How does a binder grip a surface where greasy side chains sit among charges of both signs? This site on bacterial GTP cyclohydrolase 1 mixes leucines and a phenylalanine with basic and acidic residues, spread over helices, loops and a short strand. Any polar group buried there gives up its water, a cost the interface has to repay.

A nanobody was edited against this site, each round building on the best design so far. All structures and outcomes here were predicted by a model, and none was measured in an experiment.

Target sequence: MTRTPQPSNFPEGPMPDSHRGETTSGEQNMEQLERAFELLIEGLGLDRSDSHLQDTPRRAAEAWAKELCAGLNGPQFRLTTFPVESEADSSMVALQQIPVKSICAHHLLPILGWATVAYVPNGQLCGLSKLSRVVDHFARRPQVQERLTNQIADFLQTGLHPQGVAVQVKASHMCMELRGVNHTGLMTTSTLRGVFLEDTTLREEFMQLANNGK

Starting nanobody: QVQLQESGGGLVQAGGSLRLSCTTSGRTSSIFELSWFRQAPGEEREFVGAILPKYGATDYADSVKGRFTISRDNAKNTFYLQMNSLKTEDTAVYYCAALVPIGSSYARLFDYWGQGTQVTVSS

This is the structural model for those sequences.
Amino acid sequence: MTRTPQPSNFPEGPMPDSHRGETTSGEQNMEQLERAFELLIEGLGLDRSDSHLQDTPRRAAEAWAKELCAGLNGPQFRLTTFPVESEADSSMVALQQIPVKSICAHHLLPILGWATVAYVPNGQLCGLSKLSRVVDHFARRPQVQERLTNQIADFLQTGLHPQGVAVQVKASHMCMELRGVNHTGLMTTSTLRGVFLEDTTLREEFMQLANNGK
Amino acid sequence: QVQLQESGGGLVQAGGSLRLSCTTSGRTSSIFELSWFRQAPGEEREFVGAILPKYGATDYADSVKGRFTISRDNAKNTFYLQMNSLKTEDTAVYYCAALVPIGSSYARLFDYWGQGTQVTVSS
């Protein structure tokens, strides 16, 4: 009985070490991805003698594995936290206009937009640049926008143990723009936890930040 | 308001060291987080590391952990990025950036950026 290679092609997101021939899952994934794009081109009836299509399978496979789906490579993302004084940590901490660059799980077409992420500390803070990295980690993979929004909220909840978390994503889905007539609405999804569900003033402050951040 | 100016970039051989400076002016005591980012041509801007000045806490991207260190000199209003064991893939324009709370709340932050300084690591 032959065992297929583990689907750990992108285990913990480390780049392969300096030896490119060592098979972490990445090189095996690249061969499969290149073949998938070859089949796509063939299936569309396109001619690879076209110079613009000649290297397309390799280029597309690289873009997908290393950029569009980079989040699949990184299970080791950790949230470093720091203790803070209780009075200083009762205020909402928020970051707006965090880019969302994702792919629709249903059609594998782009989802592009922005996130607003907020929490109310409960004795712990993280660096604000970490909030952008959390969003990027969950966005760079095939996604459903509501799931993306919830995954960000869940990760912050378990990593910071805050009094509350609020996440909003506003994004355009290219499947609607490319397959629809001349426009698409921004799809807005929100996840509110803890004090953001209980305190109307705090919730409205968050919504104003999220709407002003676009 | 906060103004940021990077300096200290230049050409260095692989394996060498370089120290970048981020000189800050204006309301510098209000900086919540000071970060370093880098951007190579044709690539997205990449997080390098950050410091929370009030707490002295630092964080780094995995690609630079153990090689790069962020520190500060409050008397000179200057933050430093000490880069050791440099590799050719560290070649980029390096930016410092500051997040400053609006008022007494962390609900909104100003995001200030420097103009960048070039670091080139030759093999």
């Amino acid at each position: 009985m032959t065992r297929t290679p583990q689907p750990s092609n992108f285990p913990e997101g480390p780049m392969p070490d300096s030896h490119r021939g060592e098979t972490t899952s990445g090189e095996q994934n690249m061969e499969q991805l290149e073949r998938a794009f070859e089949l796509l081109i063939e299936g569309l009836g396109l001619d690879r003698s076209d110079s613009h299509l000649q290297d397309t399978p390799r280029r597309a496979a690289e873009a997908w594995a290393k950029e569009l789906c980079a989040g699949l490579n990184g299970p080791q993302f950790r949230l470093t936290t720091f203790p803070v004084e209780s009075e200083a940590d009762s205020s909402m901490v928020a970051l707006q206009q965090i880019p969302v660059k994702s792919i629709c799980a249903h059609h594998l077409l782009p989802i592009l937009g922005w996130a607003t992420v907020a929490y109310v500390p409960n004795g712990q803070l993280c660096g604000l640049s970490k909030l952008s990295r959390v969003v990027d980690h969950f966005a760079r993979r095939p996604q459903v926008q509501e799931r993306l929004t919830n995954q960000i909220a869940d990760f912050l909840q378990t990593g910071l143990h805050p009094q509350g978390v609020a996440v909003q994503v506003k994004a355009s889905h290219m499947c609607m723009e490319l397959r629809g007539v001349n426009h698409t609405g921004l799809m807005t999804t929100s996840t509110l936890r803890g004090v953001f569900l209980e305190d109307t003033t705090l919730r409205e402050e968050f919504m104003q930040l999220a709407n002003n951040g676009k | 308001q906060v103004q940021l100016q990077e300096s200290g970039g230049g050409l260095v051989q692989a394996g060498g060291s370089l120290r970048l400076s981020c000189t800050t002016s204006g309301r510098t005591s209000s900086i919540f987080e000071l970060s370093w980012f880098r951007q190579a041509p044709g690539e997205e801007r990449e997080f390098v590391g950050a410091i929370l000045p009030k707490y002295g806490a630092t964080d780094y991207a995995d690609s630079v952990k153990g090689r790069f260190t962020i520190s500060r000199d409050n008397a000179k209003n200057t933050f430093y990025l000490q880069m050791n064991s440099l590799k050719t893939e560290d070649t980029a324009v390096y930016y410092c950036a500051a997040l400053v709370p609006i008022g007494s709340s962390y609900a909104r932050l100003f995001d200030y950026w420097g103009q960048g300084t070039q670091v080139t690591v030759s093999s």

Numbering runs sequentially along each chain rather than following an antibody scheme.

The first round put phenylalanine in place of Leu99, a residue in the binder's CDR3 loop that only grazed target Leu128. Predicted binding was essentially unchanged, and leucine stayed. The ring rested against target Ser129, a contact that apparently added little.

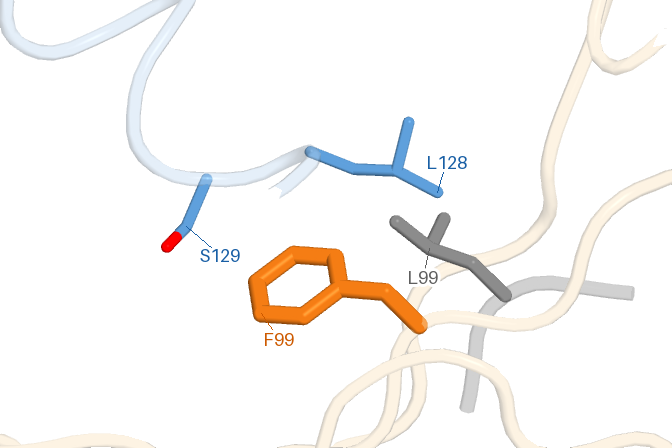
Phenylalanine in place of Leu99 near target Leu128 and Ser129, with the old side chain gray, the new one orange and target residues blue. Each close-up shows one of several predicted models, with close polar atoms joined by dashes; the text follows the consensus of the predictions, so the two can differ.

Next came leucine in place of Glu33 in CDR1. The glutamate lay against target Gly127 and Leu128, hydrogen bonding to Ser129 and to the backbone of Leu128 and Ser129. The variant was a far poorer predicted binder and could not be placed reliably. Leucine cannot accept those hydrogen bonds, which probably explained the loss.

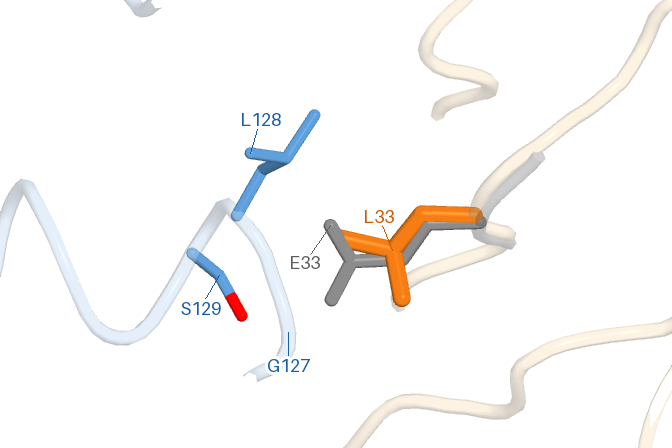
Leucine in place of Glu33, overlaid on the earlier pose beside target Gly127, Leu128 and Ser129.

Round three tried leucine in place of Asp59, a CDR2 residue that formed salt bridges with target Lys130 and Arg133. Predicted binding was sharply reduced. No dependable pose emerged, suggesting that this basic pair needed a negative partner.

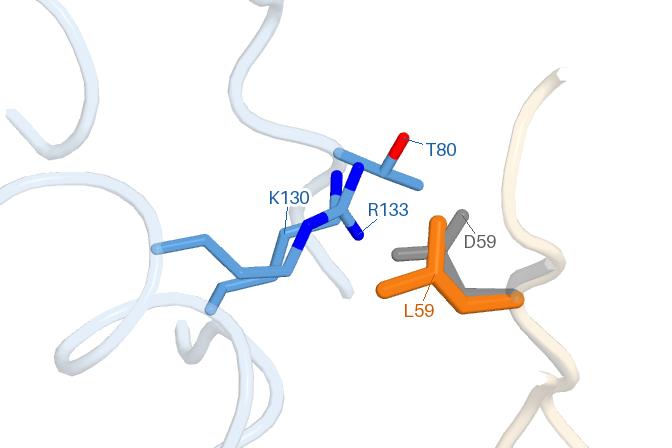
Leucine in place of Asp59, overlaid on the earlier pose beside target Thr80, Lys130 and Arg133.

Threonine then went in place of Arg108, which leaned from CDR3 onto target Leu209. By the model, this design was less likely to bind, and its position was uncertain. Arginine's long hydrocarbon stem may have offered a reach that threonine lacked.

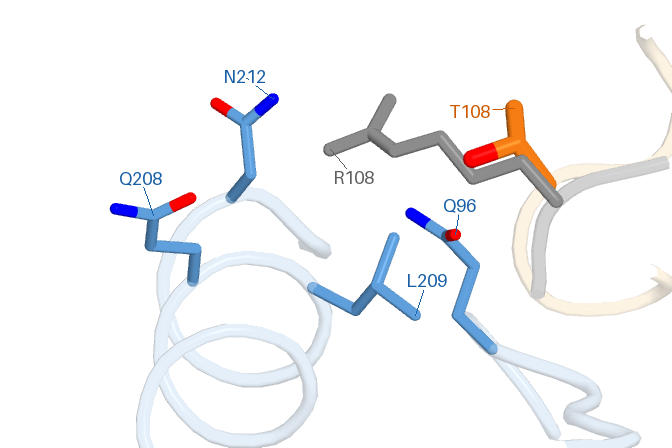
Threonine in place of Arg108, near target Gln96, Gln208, Leu209 and Asn212.

Still working from the starting sequence, round five put tyrosine in place of Phe32, whose CDR1 ring touched target Leu125 and Leu128. The result was a better predicted binder, and the edit was kept. In a shifted pose, Tyr32 touched only Leu128, binder Leu109 left that residue, and binder Asp59 gained packing and a hydrogen bond with target Thr80. The new hydroxyl had no evident partner, so the benefit may have come through repositioning.

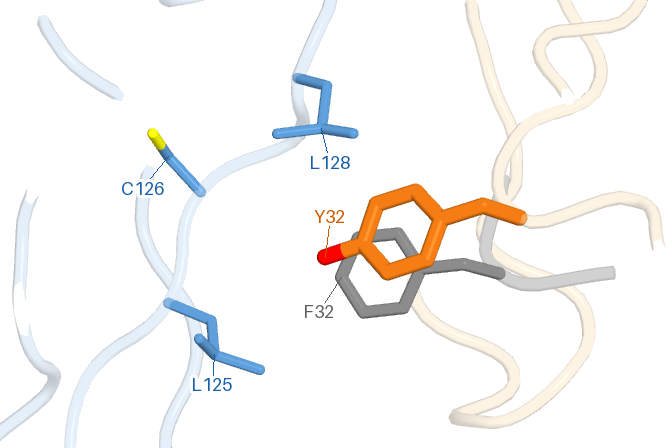
Tyrosine in place of Phe32, near target Leu125, Cys126 and Leu128.

Round six placed phenylalanine at the CDR3 position of Ser105, whose backbone hydrogen bonded to that of target Ala94. The variant was about level by the score and was set aside. The backbone bond survived, and the ring met target Ser91 to no clear advantage.

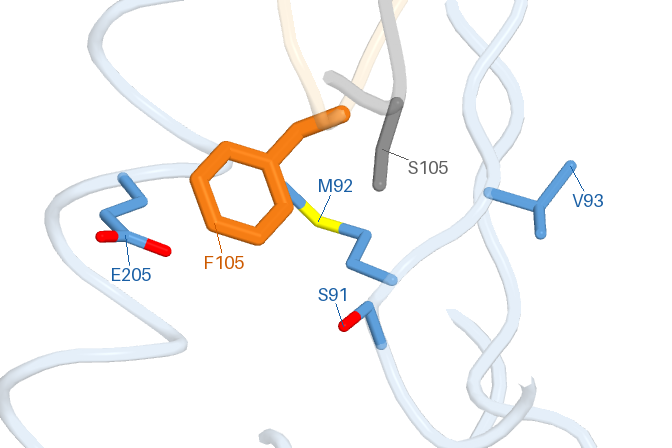
Phenylalanine in place of Ser105, near target Ser91, Met92, Val93 and Glu205.

Three edits followed together: isoleucine in place of both Tyr32 and Ala57, and leucine in place of Asp59. On the target, Tyr32 had touched Leu128, Ala57 of CDR2 had touched Phe82, and Asp59 had engaged Thr80, Lys130 and Arg133. This combination was far inferior by the score, with no trustworthy pose. Losing the aspartate could have sufficed, as in round three, so the isoleucines could not be judged.

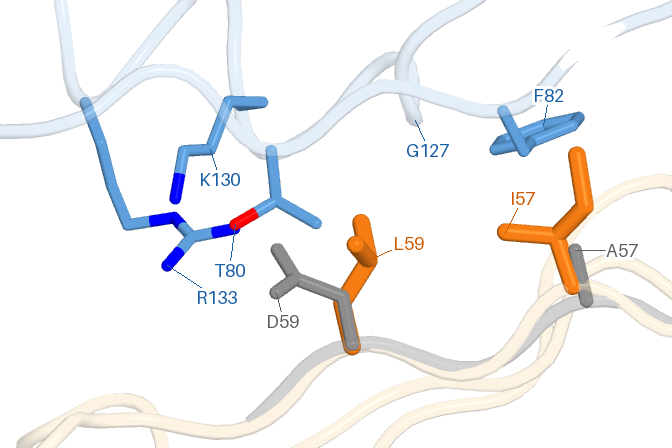
Leucine in place of Asp59 and isoleucine in place of Ala57, overlaid on the earlier pose near target Thr80, Phe82, Lys130 and Arg133.

Round eight put glutamate in place of Leu52, a CDR2 residue nestled against target Phe82 and Gly127. The edit was predicted to destabilize the complex severely. The model found no convincing placement, plausibly because a charge is costly to bury against a nonpolar patch.

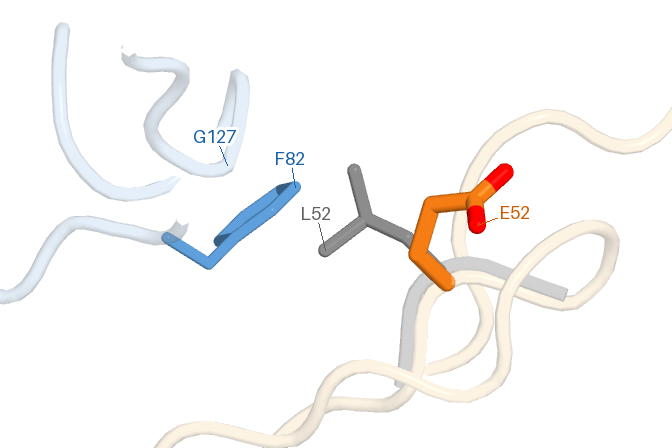
Glutamate in place of Leu52, overlaid on the earlier pose beside target Phe82 and Gly127.

Then came phenylalanine in place of Leu109 in CDR3, which by now rested on target Leu95 and Pro99. Predicted binding was greatly improved, making this the best design so far. The pose shifted, and Phe109 settled on target Leu128. Binder Glu33 traded packing on target Ser129 for Leu128, framework Phe47 met Ser129, and binder Tyr106 formed a backbone hydrogen bond with target Ala94. The larger ring probably filled the space beside Leu128 better and helped seat its neighbors.

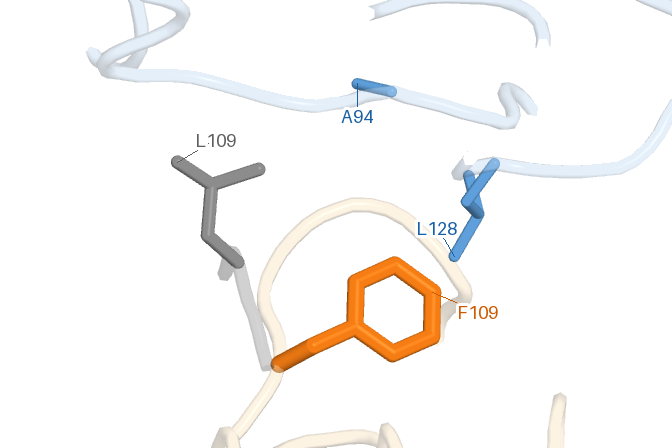
Phenylalanine in place of Leu109 near target Ala94 and Leu128, with the old binder overlaid on the new pose.

Round ten combined phenylalanine in place of Leu99, valine in place of Arg108 and glutamine in place of Phe110. These CDR3 residues had touched target Leu128, target Leu209 and nothing consistently, respectively. The design was a poorer predicted binder. Phe99 retained its contact and Gln110 found none, while Val108 only brushed target Gln96 and Leu209. Binder Tyr32 gained a hydrogen bond to the target's Cys126 backbone, but binder Glu33 lost its packing on Leu128. Shortening residue 108 may have hurt again, though that edit was not isolated.

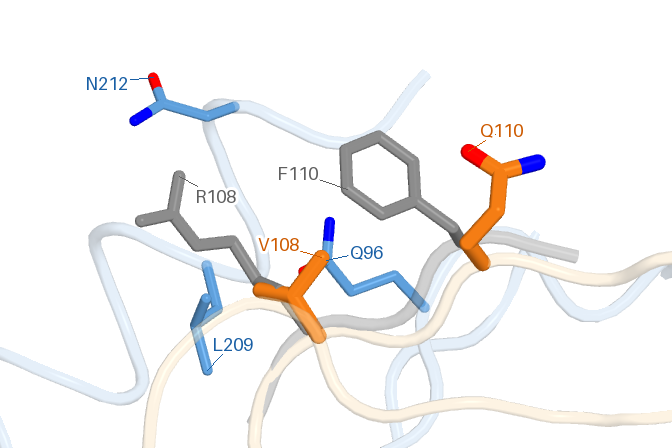
Valine in place of Arg108 and glutamine in place of Phe110, with target Gln96, Leu209 and Asn212.

Round eleven also edited CDR3, with arginine in place of both Ser105 and Tyr106, and glutamate in place of Asp111. Only Tyr106 had been in steady contact, lying on target Val93 and bonding to the Ala94 backbone. By the model, the variant was more likely to bind, and all three edits were carried forward. The pose moved, and Arg105 formed a salt bridge with target Glu205. Arg106 kept the tyrosine's contacts while adding a salt bridge to target Asp89 and hydrogen bonds to target Ser91. Glu111 had no lasting partner. Pairing with the target's acids was the likely benefit, but no single edit could be credited.

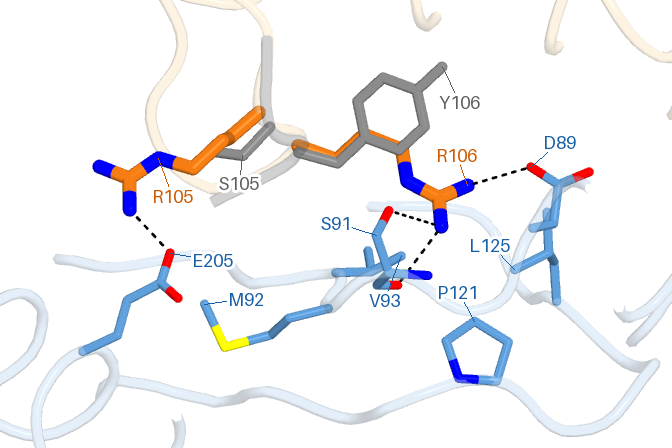
Arginine in place of Ser105 and Tyr106, near target Asp89, Ser91, Val93 and Glu205.

The following round put phenylalanine in place of Leu99, glycine in place of Arg106 and proline in place of Ala107. On the target, Leu99 had touched Leu128, Arg106 had held Asp89, Ser91, Val93 and Ala94, and Ala107 had touched Leu209. Predicted binding was much reduced. In an altered pose, Phe99 stayed on Leu128, and Pro107 met target Met92, Leu209 and the Ala94 backbone. Gly106 made no steady contact, however, and binder Arg105 lost its salt bridge. Losing both charge pairs plausibly outweighed the gains.

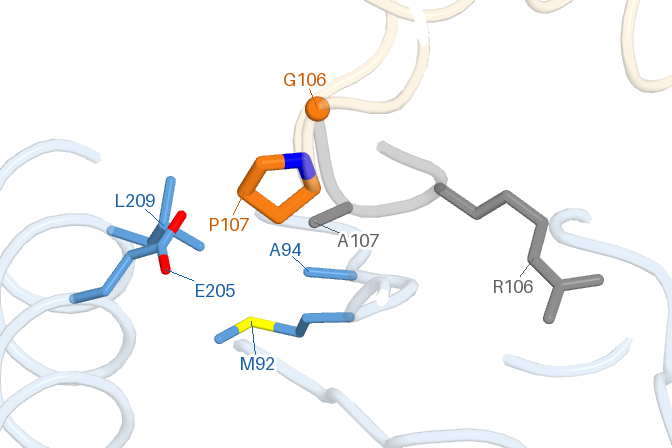
Glycine in place of Arg106 and proline in place of Ala107 near target Met92, Ala94, Glu205 and Leu209, with the old binder overlaid on the new pose.

Round thirteen tried glycine in place of Asp59, still the partner of target Thr80, Lys130 and Arg133. The model judged this design far less likely to bind and could not settle on a pose. With tiny glycine and bulky leucine both faring badly, the missing carboxylate seemed a better explanation than size.

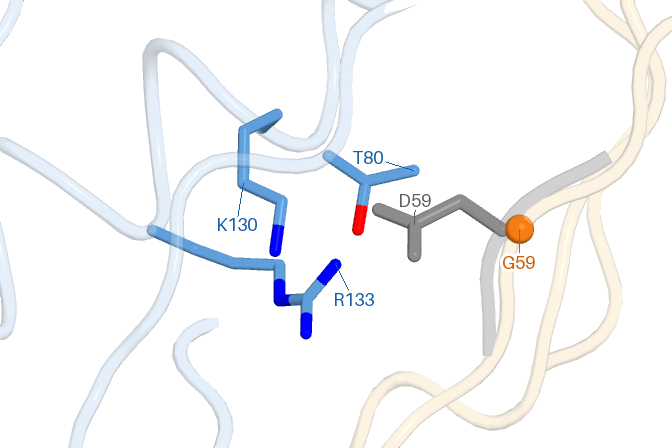
Glycine in place of Asp59, overlaid on the earlier pose beside target Thr80, Lys130 and Arg133.

Another combination brought tryptophan in place of Tyr32, phenylalanine in place of Leu99 and glutamine in place of Phe110. The first two positions had touched target Leu128, and the third had no regular partner. It was a much poorer predicted binder. Both new rings contacted Leu128, Trp32 also reached target Leu125, and Gln110 stayed unengaged. Elsewhere, binder Leu52 left target Gly127, binder Tyr55 left target Phe82, and binder Arg106 lost a hydrogen bond to target Ser91. Added bulk may have disturbed the fit, or Phe110 may have supported its own loop, but the contacts did not settle the cause.

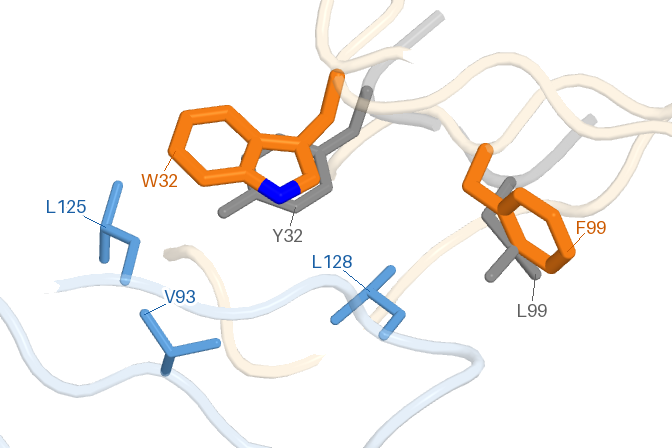
Tryptophan in place of Tyr32 and phenylalanine in place of Leu99, near target Val93, Leu125 and Leu128.

Round fifteen put tyrosine in place of Leu52, methionine in place of Ala57 and histidine in place of Arg105. Both CDR2 residues had rested on target Phe82, with Leu52 also on Gly127, while Arg105 had paired with target Glu205. Together the edits were predicted to destabilize the complex greatly, and no reliable pose remained. Crowding around Phe82 and loss of the salt bridge were both plausible causes.

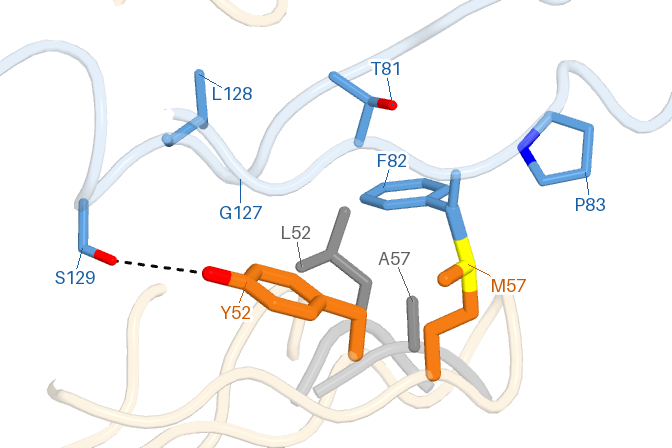
Tyrosine in place of Leu52 and methionine in place of Ala57, near target Phe82, Gly127 and their neighbors.

The best design overall came from round eleven. Carrying Tyr32, Arg105, Arg106, Phe109 and Glu111, it was a far better predicted binder than the starting nanobody, with a confidently modelled interface.

Final sequence: QVQLQESGGGLVQAGGSLRLSCTTSGRTSSIYELSWFRQAPGEEREFVGAILPKYGATDYADSVKGRFTISRDNAKNTFYLQMNSLKTEDTAVYYCAALVPIGSRRARFFEYWGQGTQVTVSS

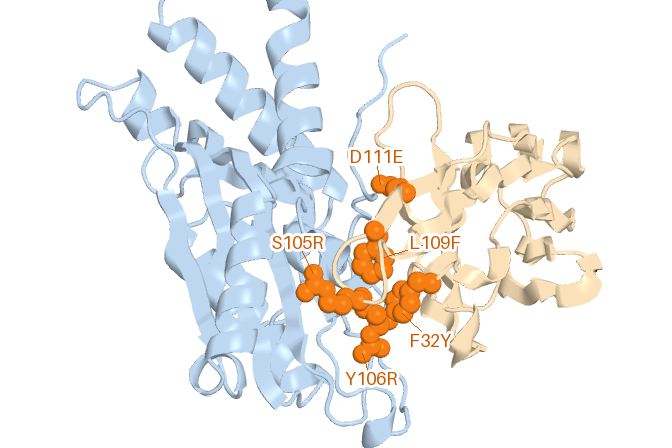
The whole final complex, with the target pale blue, the binder pale orange and side chains that differ from the start as orange spheres.

The predictions favored a binder that surrounded target Leu128 with nonpolar surface, using tyrosine at 32, leucine at 99 and especially phenylalanine at 109, and that covered target Phe82 with Leu52, Tyr55 and a small Ala57. They also favored matched polar partners: binder Glu33 for the backbone at target Leu128 and Ser129, and binder Asp59 for target Lys130 and Arg133. In CDR3, they preferred arginines at 105 and 106, introduced together, facing target Glu205 and Asp89, along with a long side chain at 108 to reach target Leu209. The changes to avoid, by the model, were removing the binder's acid at 33 or 59, placing an acid at 52 and shortening 108. Less certainly, since the edits came in groups, the predictions also argued against tryptophan at 32, extra bulk at 52 and 57, glycine at 106 and glutamine at 110.